# Fitting a nanobody to aspartate 1-decarboxylase

The site on aspartate 1-decarboxylase considered here poses a problem of mixed chemistry. Its strands and loops place valine, isoleucine and leucine side chains among arginines, aspartates and histidines. Covering the nonpolar groups is generally favorable, but it also strips water from their polar neighbors, which then need new partners.

Target sequence: MLRTMLKSKIHRATVTCADLHYVGSVTIDADLMDAADLLEGEQVTIVDIDNGARLVTYAITGERGSGVIGINGAAAHLVHPGDLVILIAYATMDDARARTYQPRIVFVDAYNKPIDMGHDPAFVPENAGELLDPRLGVG

Starting nanobody: EVQLVESGGGLVQAGGSLGLSCSASGLTVSENIMGWYRQAPGKQREFVARIYSDGLTKYADTVKGRFTISRDNAKNTVYLQMNSLKPEDTAVYYCSSLDDNDRAYWGQGTLVTVSS

Predicted starting complex, target first:
Amino acid sequence: MLRTMLKSKIHRATVTCADLHYVGSVTIDADLMDAADLLEGEQVTIVDIDNGARLVTYAITGERGSGVIGINGAAAHLVHPGDLVILIAYATMDDARARTYQPRIVFVDAYNKPIDMGHDPAFVPENAGELLDPRLGVG
Amino acid sequence: EVQLVESGGGLVQAGGSLGLSCSASGLTVSENIMGWYRQAPGKQREFVARIYSDGLTKYADTVKGRFTISRDNAKNTVYLQMNSLKPEDTAVYYCSSLDDNDRAYWGQGTLVTVSS
């Protein structure tokens, strides 16, 4: 049995630019791609926290250390500069591997610099600003 | 339960100034990411300014140097001071909040009209 599992995510990154005239993709600072185990061409799901939009595209490598999160193509109608987004990658793996797999969770500061890389999809580090671990929340 | 109420909108001449307020209930502004967005007729909603719980601020390039976001934690209120206003700033301005569970809340908006 195959399971599609969370592979990695970049949590609450700030969109830095958007351009309708580029080929549909998301440009991601190479430091963030390394931290989130993302390859150029890899499928990325974007969740826009500010407006609830959800879309699927692919990653291209941006300038290392720039903090770039660039929304290219038609996605720029939905996701705008300044929005907070979650960038999510999934992986399909066999059941045995899925039971021990630990995803990469990348938290960033207001400048899109990595500040912690966890393996718990619900974990929020103490220094991640205003993020909370859903398992520690009410309810 | 969460309510965000914007006030202070109105008609102002180009080059003028206007201060917006956002009164919050059901949440604490110092514990949330607070922000302002705007939507001009026929356009999509765009980011204007954000203040994080630690006080760090971020601005859209189109307003940087002219607009200032601030808050009064005792009054549970967020402000947007808008200076050197341009006709392009005409829009409905919305207060926003983002809590620790990634839940976003929006006010109903206040209209700002900048005449030339």

All structures here are computed rather than measured, as is every judgment that a change strengthens, weakens or maintains binding. Numbering is sequential along each chain and follows no antibody scheme. Each candidate is made from the baseline, the best design so far, and compared with it. The initial baseline is the starting nanobody, which cannot be placed reliably on the target.

## Candidate 1

With p.Glu31Thr/p.Tyr52Phe, predicted affinity is lower. The changes remove a negative charge from CDR1 and a hydroxyl from CDR2. Neither this candidate nor the baseline has a dependable orientation on the target, so contacts cannot explain the result. The baseline stays.

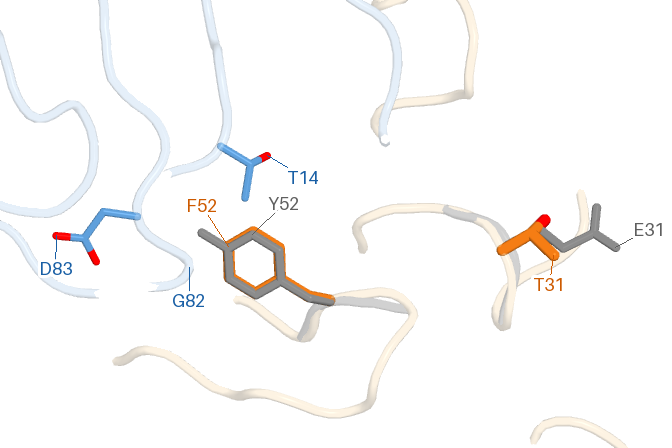
Changes p.Glu31Thr/p.Tyr52Phe near target Thr14, Gly82 and Asp83, with the old binder laid onto the new pose, old side chains in gray, new ones in orange and target residues in blue. Here and below, any dashes link polar atoms that lie close in one sampled model; the discussion ignores those that don't recur across predictions.

## Candidate 2

The change p.Leu98Pro is predicted to be harmful and is not kept. Proline restricts the CDR3 backbone and removes an amide hydrogen. The binding geometry is uncertain with either residue, so the loss cannot be traced to an interaction.

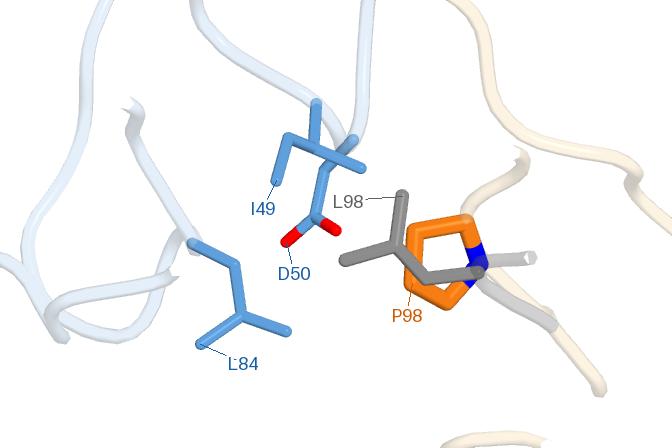
Change p.Leu98Pro near target Ile49, Asp50 and Leu84, with the old binder laid onto the new pose.

## Candidate 3

On its own, p.Tyr52Phe lowers predicted affinity. This CDR2 change keeps the aromatic ring and deletes only its hydroxyl. In the starting sequence tyrosine is therefore preferred, and it remains, although no reliable model of the complex shows why.

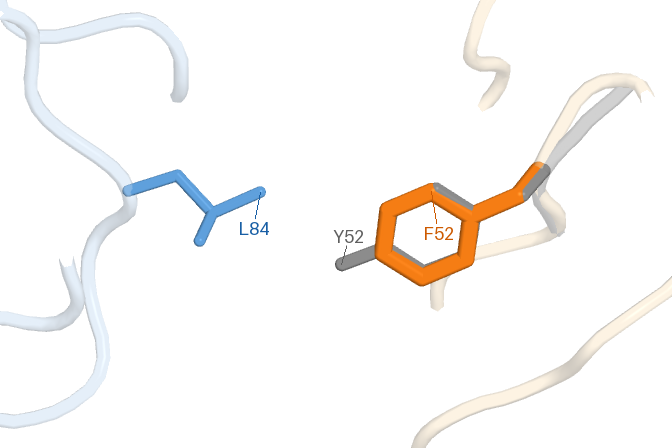
Change p.Tyr52Phe near target Leu84, with the old binder superposed on the new pose.

## Candidate 4

Predicted affinity falls with p.Leu56Ile/p.Leu98Phe. One change moves a side-chain branch closer to the CDR2 backbone, and the other puts an aromatic ring in CDR3. The nanobody still finds no well-defined position, which leaves the cause open. Both changes are dropped.

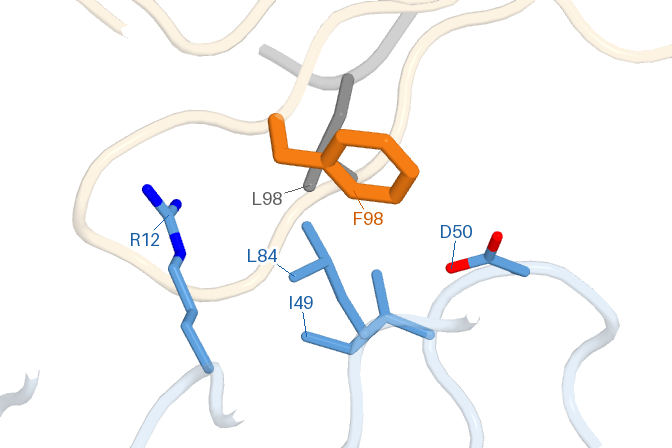
Change p.Leu98Phe with target Arg12, Ile49, Asp50 and Leu84.

## Candidate 5

The pair p.Arg50Lys/p.Leu98Phe is predicted to be harmful. Lysine keeps the positive charge in CDR2 but has less hydrogen-bonding capacity than arginine. There are no trustworthy contacts to compare, and its effect cannot be separated from that of the CDR3 phenylalanine. The starting nanobody remains the baseline.

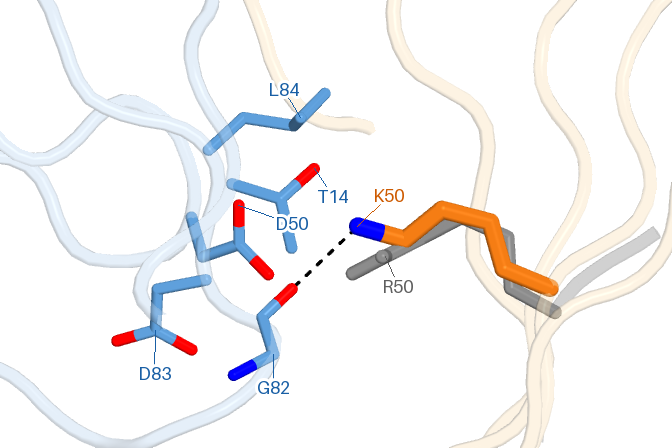
Change p.Arg50Lys with target Thr14, Asp50, Gly82, Asp83 and Leu84.

## Candidate 6

With p.Lys58Leu/p.Leu98Pro, predicted affinity is higher, and the nanobody now adopts a well-defined pose. Its Leu58, in CDR2, rests against target Ala110 and Tyr111, while its Pro98, in CDR3, lies against target Arg12 and Leu84.

This sequence differs from candidate 2 only at position 58, so leucine is helpful there, at least alongside Pro98. A nonpolar side chain plausibly suits the methyl group and aromatic ring of that target loop better than a charged lysine. Both changes enter the baseline.

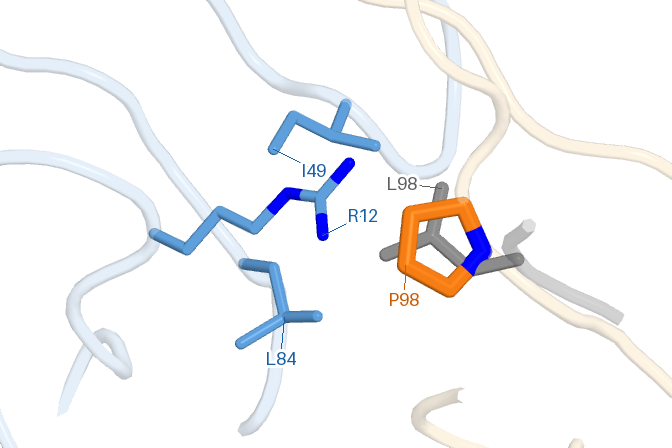
Change p.Leu98Pro with target Arg12, Ile49 and Leu84.

## Candidate 7

Predicted affinity is far lower with p.Ile33Gly/p.Asp99Gln, and the pose becomes uncertain. In the baseline, CDR1 Ile33 touches target Leu84, and CDR3 Asp99 hydrogen-bonds through its backbone to target Arg12. Glycine removes the nonpolar side chain and loosens the loop, a likely cost. Glutamine could in principle keep a backbone bond, but it may also contribute to the loss. Neither is retained.

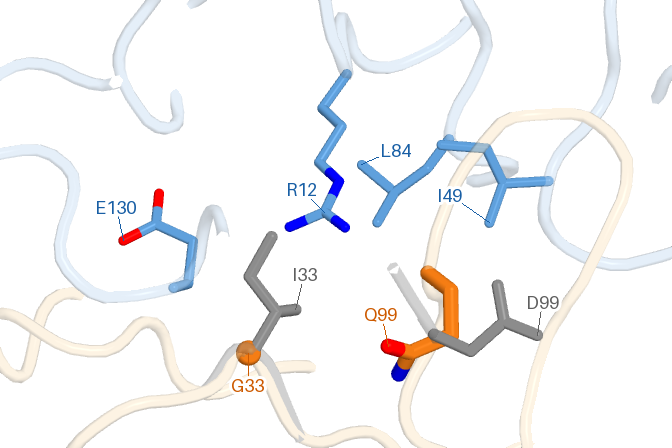
Changes p.Ile33Gly/p.Asp99Gln laid onto the earlier pose, with target Arg12, Ile49, Leu84 and Glu130.

## Candidate 8

Together, the CDR3 changes p.Pro98Leu/p.Arg103Ile are predicted to be harmless, leaving affinity about the same. Leu98 keeps proline's contact with target Arg12 and meets target Ile49 in place of Leu84. Binder Arg103 only grazes Ile49, and its replacement has no lasting partner.

Nearby, binder Asp102 leaves target Val47 for Ile49 and gains a hydrogen bond to His11 and a salt bridge with Arg12. Binder Ala104 loses its backbone bond to target Ile49. These gains and losses may offset each other. The baseline keeps Pro98 and Arg103.

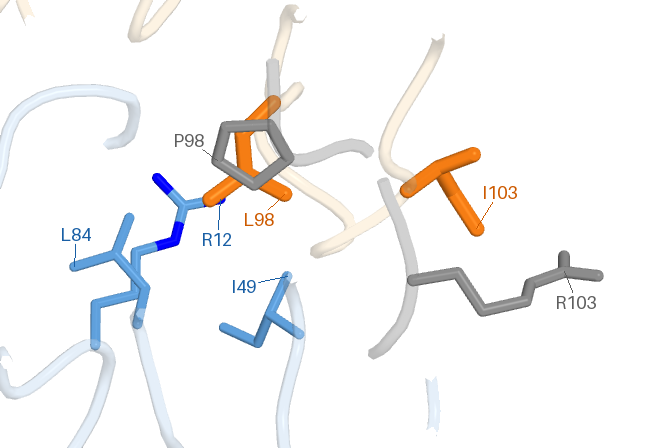
Changes p.Pro98Leu/p.Arg103Ile with target Arg12, Ile49 and Leu84.

## Candidate 9

The combination p.Arg50His/p.Arg103Tyr is predicted to be very harmful and is discarded. Baseline Arg50, in CDR2, forms a salt bridge with target Asp50, hydrogen-bonds to target Thr14 and the Gly82 backbone, and lies across Leu84. Histidine is shorter and mostly neutral, so it is unlikely to do the same work, and the candidate cannot be placed reliably. Because binder Arg103 scarcely reaches target Ile49, position 50 is the likelier cause, though it is not isolated.

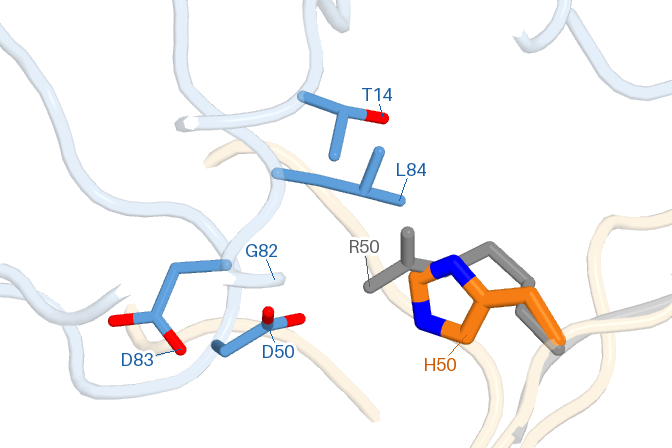
Change p.Arg50His laid onto the earlier pose, with target Thr14, Asp50, Gly82, Asp83 and Leu84.

## Candidate 10

With p.Asp100Gln/p.Ala104Asp, predicted affinity is much lower and no clear pose remains. In the baseline CDR3, Asp100 sits against target Leu132, and Ala104 shares a backbone-to-backbone hydrogen bond with target Ile49. An aspartate at 104 might be repelled by the adjacent target Asp50, or the longer, neutral Gln100 might unsettle the loop. The baseline stands.

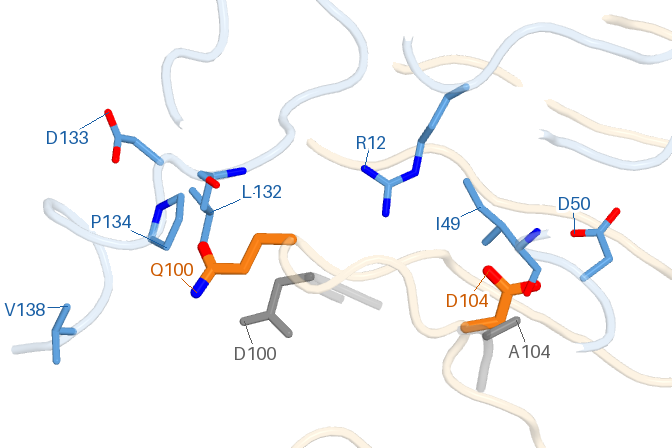
Changes p.Asp100Gln/p.Ala104Asp with target Arg12, Ile49, Asp50 and Leu132 among the residues drawn.

## Candidate 11

Introducing p.Leu58Trp/p.Asp102Gly sharply lowers predicted affinity and leaves the orientation unresolved. Tryptophan may be too bulky for the place that binder Leu58 occupies against target Ala110 and Tyr111. In CDR3, glycine deletes the side chain that touches target Val47 and pairs with the charge of target Arg54. Either could explain the loss, and neither is kept.

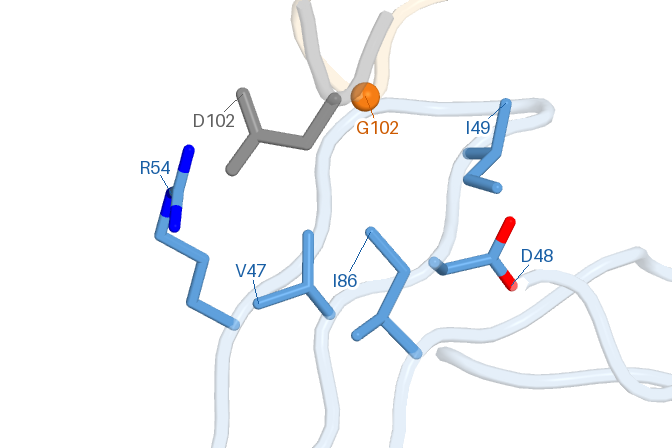
Change p.Asp102Gly with target Val47, Asp48, Ile49, Arg54 and Ile86.

## Candidate 12

The changes p.Asp100Leu/p.Asp102Thr are predicted to be strongly harmful, and the defined pose disappears. Leucine looks a reasonable match for target Leu132, which binder Asp100 touches. Threonine might still reach target Val47, but it cannot reproduce the salt bridge from Asp102 to target Arg54. Removing so much negative charge from CDR3 may be costly near the target's arginines. Both aspartates stay.

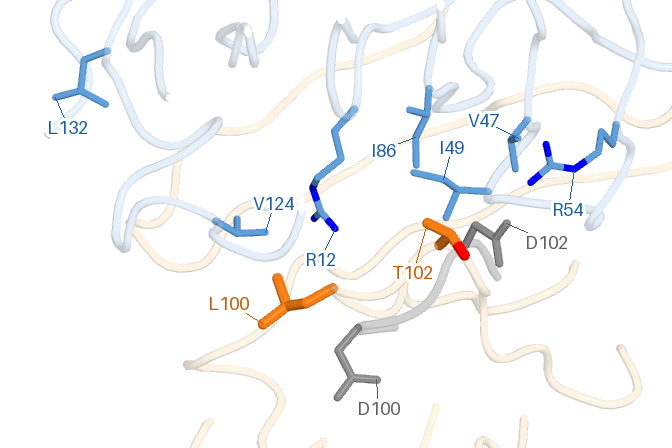
Changes p.Asp100Leu/p.Asp102Thr with target residues including Arg12, Val47, Arg54 and Leu132.

## Candidate 13

Predicted affinity is lower with p.Arg50Gln/p.Asp102Val, and the nanobody sits differently on the target. Binder Gln50 gives up arginine's network around target Asp50, instead touching target Asp109 and hydrogen-bonding to the Ala110 backbone. Binder Val102 has no persistent contact to replace those with target Val47 and Arg54. The lost charge pairs may have helped to set the orientation. The baseline is unchanged.

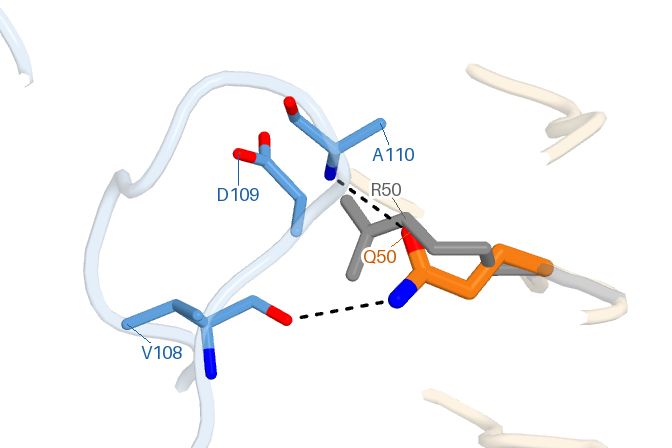
Change p.Arg50Gln near target Val108, Asp109 and Ala110, with the old binder laid onto the new pose.

## Candidate 14

The single change p.Leu56Ala is predicted to be helpful. In CDR2, Leu56 only brushes target Ala110 and Tyr111, and alanine keeps just a glancing contact with Ala110. Meanwhile, binder Leu58 gains packing against target Thr14. Trimming a side chain that contributes little may let its neighbor settle more closely. Ala56 joins the baseline.

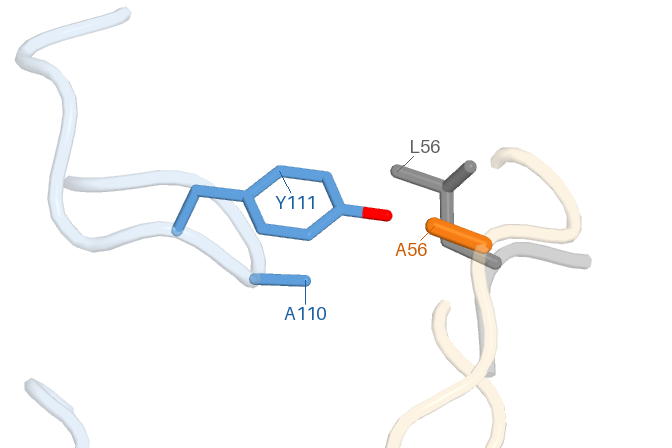
Change p.Leu56Ala with target Ala110 and Tyr111.

## Candidate 15

With p.Glu31Thr, predicted affinity is essentially unchanged. In CDR1, Glu31 makes only marginal contact with target Gly129, and threonine has no stable partner, so little appears to be lost or gained. The baseline keeps Glu31.

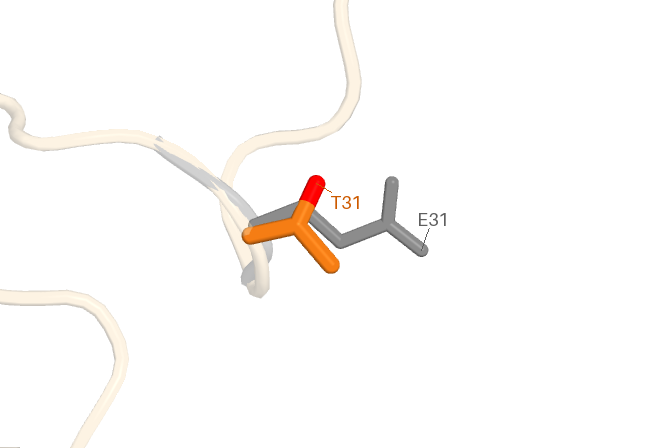
Change p.Glu31Thr, with the old binder laid onto the new pose and no target residue near enough to draw.

## Candidate 16

For p.Gly26Lys/p.Arg50Leu, predicted affinity is far lower, with no dependable placement. Gly26, in CDR1, has no regular target contact, although replacing it could alter the loop's shape. Leucine at binder position 50 might still cover target Leu84, but it cannot supply arginine's polar bonds to Thr14, Asp50 and Gly82. That loss is the more direct explanation. Both changes are set aside.

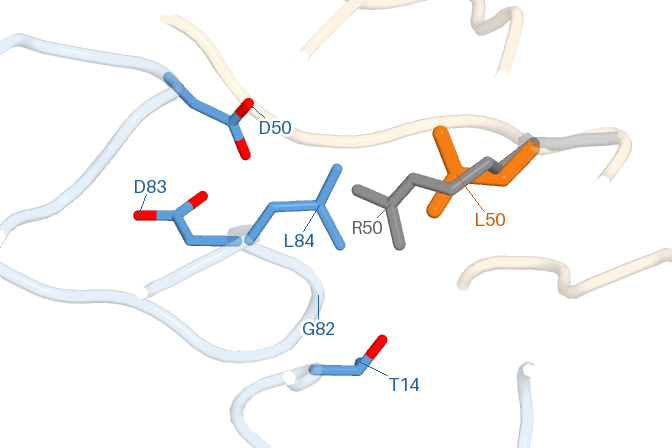
Change p.Arg50Leu laid onto the earlier pose, with target Thr14, Asp50, Gly82, Asp83 and Leu84.

## Candidate 17

The pair p.Ile33Tyr/p.Leu58Trp is predicted to be severely harmful and is not adopted. Baseline Ile33 fits against target Leu84, and Leu58 against target Thr14. With large aromatic rings at both binder positions, the pose is no longer clear, perhaps because of crowding. Trp58 also appears in candidate 11, but in neither case is it tested alone.

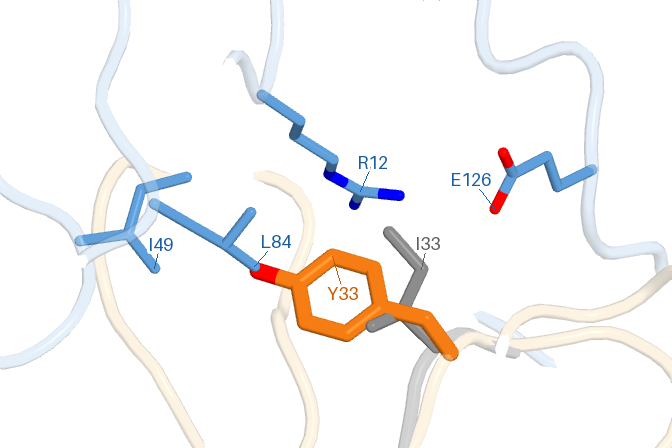
Change p.Ile33Tyr laid onto the earlier pose, with target Arg12, Ile49, Leu84 and Glu126.

## Candidate 18

Predicted affinity is higher with p.Glu31Thr/p.Tyr52Phe, and both changes are carried forward. Where binder Glu31 skims target Gly129, Thr31 forms a backbone-to-backbone hydrogen bond with target Glu130. Binder Phe52 loses tyrosine's hydrogen bond to target Thr14 but keeps its ring against Ala110. Framework Tyr37 gains a hydrogen bond to target Asp83.

Since p.Glu31Thr alone is neutral on this baseline, the gain appears to need Phe52, by itself or with Thr31. Yet the same pair is predicted to be harmful in candidate 1, as is Phe52 alone in candidate 3. Removing the hydroxyl may allow a useful adjustment only once other changes have established the pose.

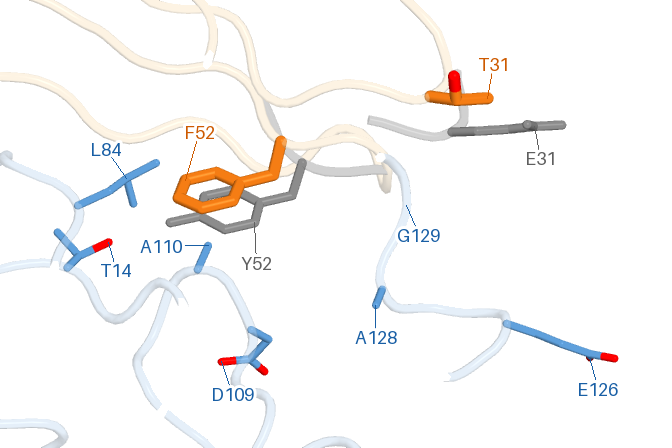
Changes p.Glu31Thr/p.Tyr52Phe with target residues including Thr14, Leu84, Ala110 and Gly129.

## The resulting design

Candidate 18 is the best design overall. It carries p.Glu31Thr/p.Tyr52Phe/p.Leu56Ala/p.Lys58Leu/p.Leu98Pro and has a confidently modelled interface, with far higher predicted affinity than the starting nanobody.

Final sequence: EVQLVESGGGLVQAGGSLGLSCSASGLTVSTNIMGWYRQAPGKQREFVARIFSDGATLYADTVKGRFTISRDNAKNTVYLQMNSLKPEDTAVYYCSSPDDNDRAYWGQGTLVTVSS

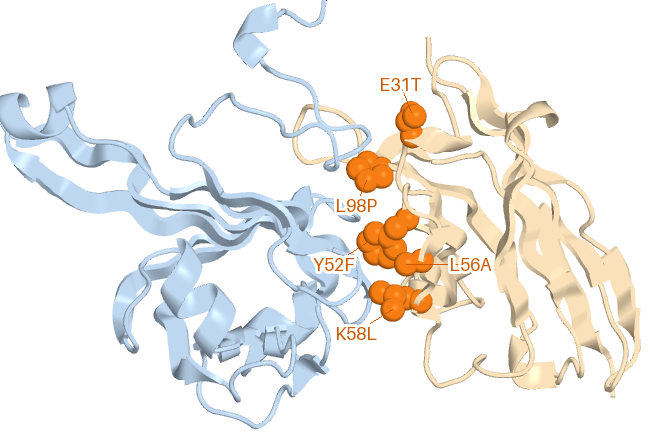
The whole final complex, with the target in pale blue, the binder in pale orange and side chains that differ from the start as orange spheres.

## What the target asks of a binder

The predictions favor arginine at binder position 50, where it pairs with target Asp50, bonds to the Gly82 backbone and covers Leu84. Every candidate that replaces it fares worse, although each also carries another change. Framework residues, none of them varied, extend this region: Tyr37 and Trp106 meet target Asp50, Tyr37 also reaches Asp83, Phe47 covers Gly82, and Gln44 bonds to His80 and the His77 backbone.

Around this center, the models favor medium-sized nonpolar side chains, with binder Ile33 on target Leu84 and binder Leu58 on target Thr14 and Tyr111. Binder Pro98 lies against target Arg12 and Ile49, though leucine is tolerated there alongside Ile103. A small residue suits position 56. With these in place, Phe52 on target Ala110 is preferred together with Thr31, whose backbone meets target Glu130.

In CDR3, the predictions favor keeping Asp99, Asp100, Asp102 and Ala104, which meet target Arg12, Leu132, Val47 and Ile49, respectively. The salt bridge from Asp102 to target Arg54 is not among the final contacts, so that pairing alone may not explain the preference.

On the evidence of paired changes, the predictions argue against glycine or tyrosine at 33, tryptophan at 58, aspartate at 104 and the removal of CDR3's acidic side chains. They favor compact packing around a preserved polar center, with each change judged in the sequence that will carry it.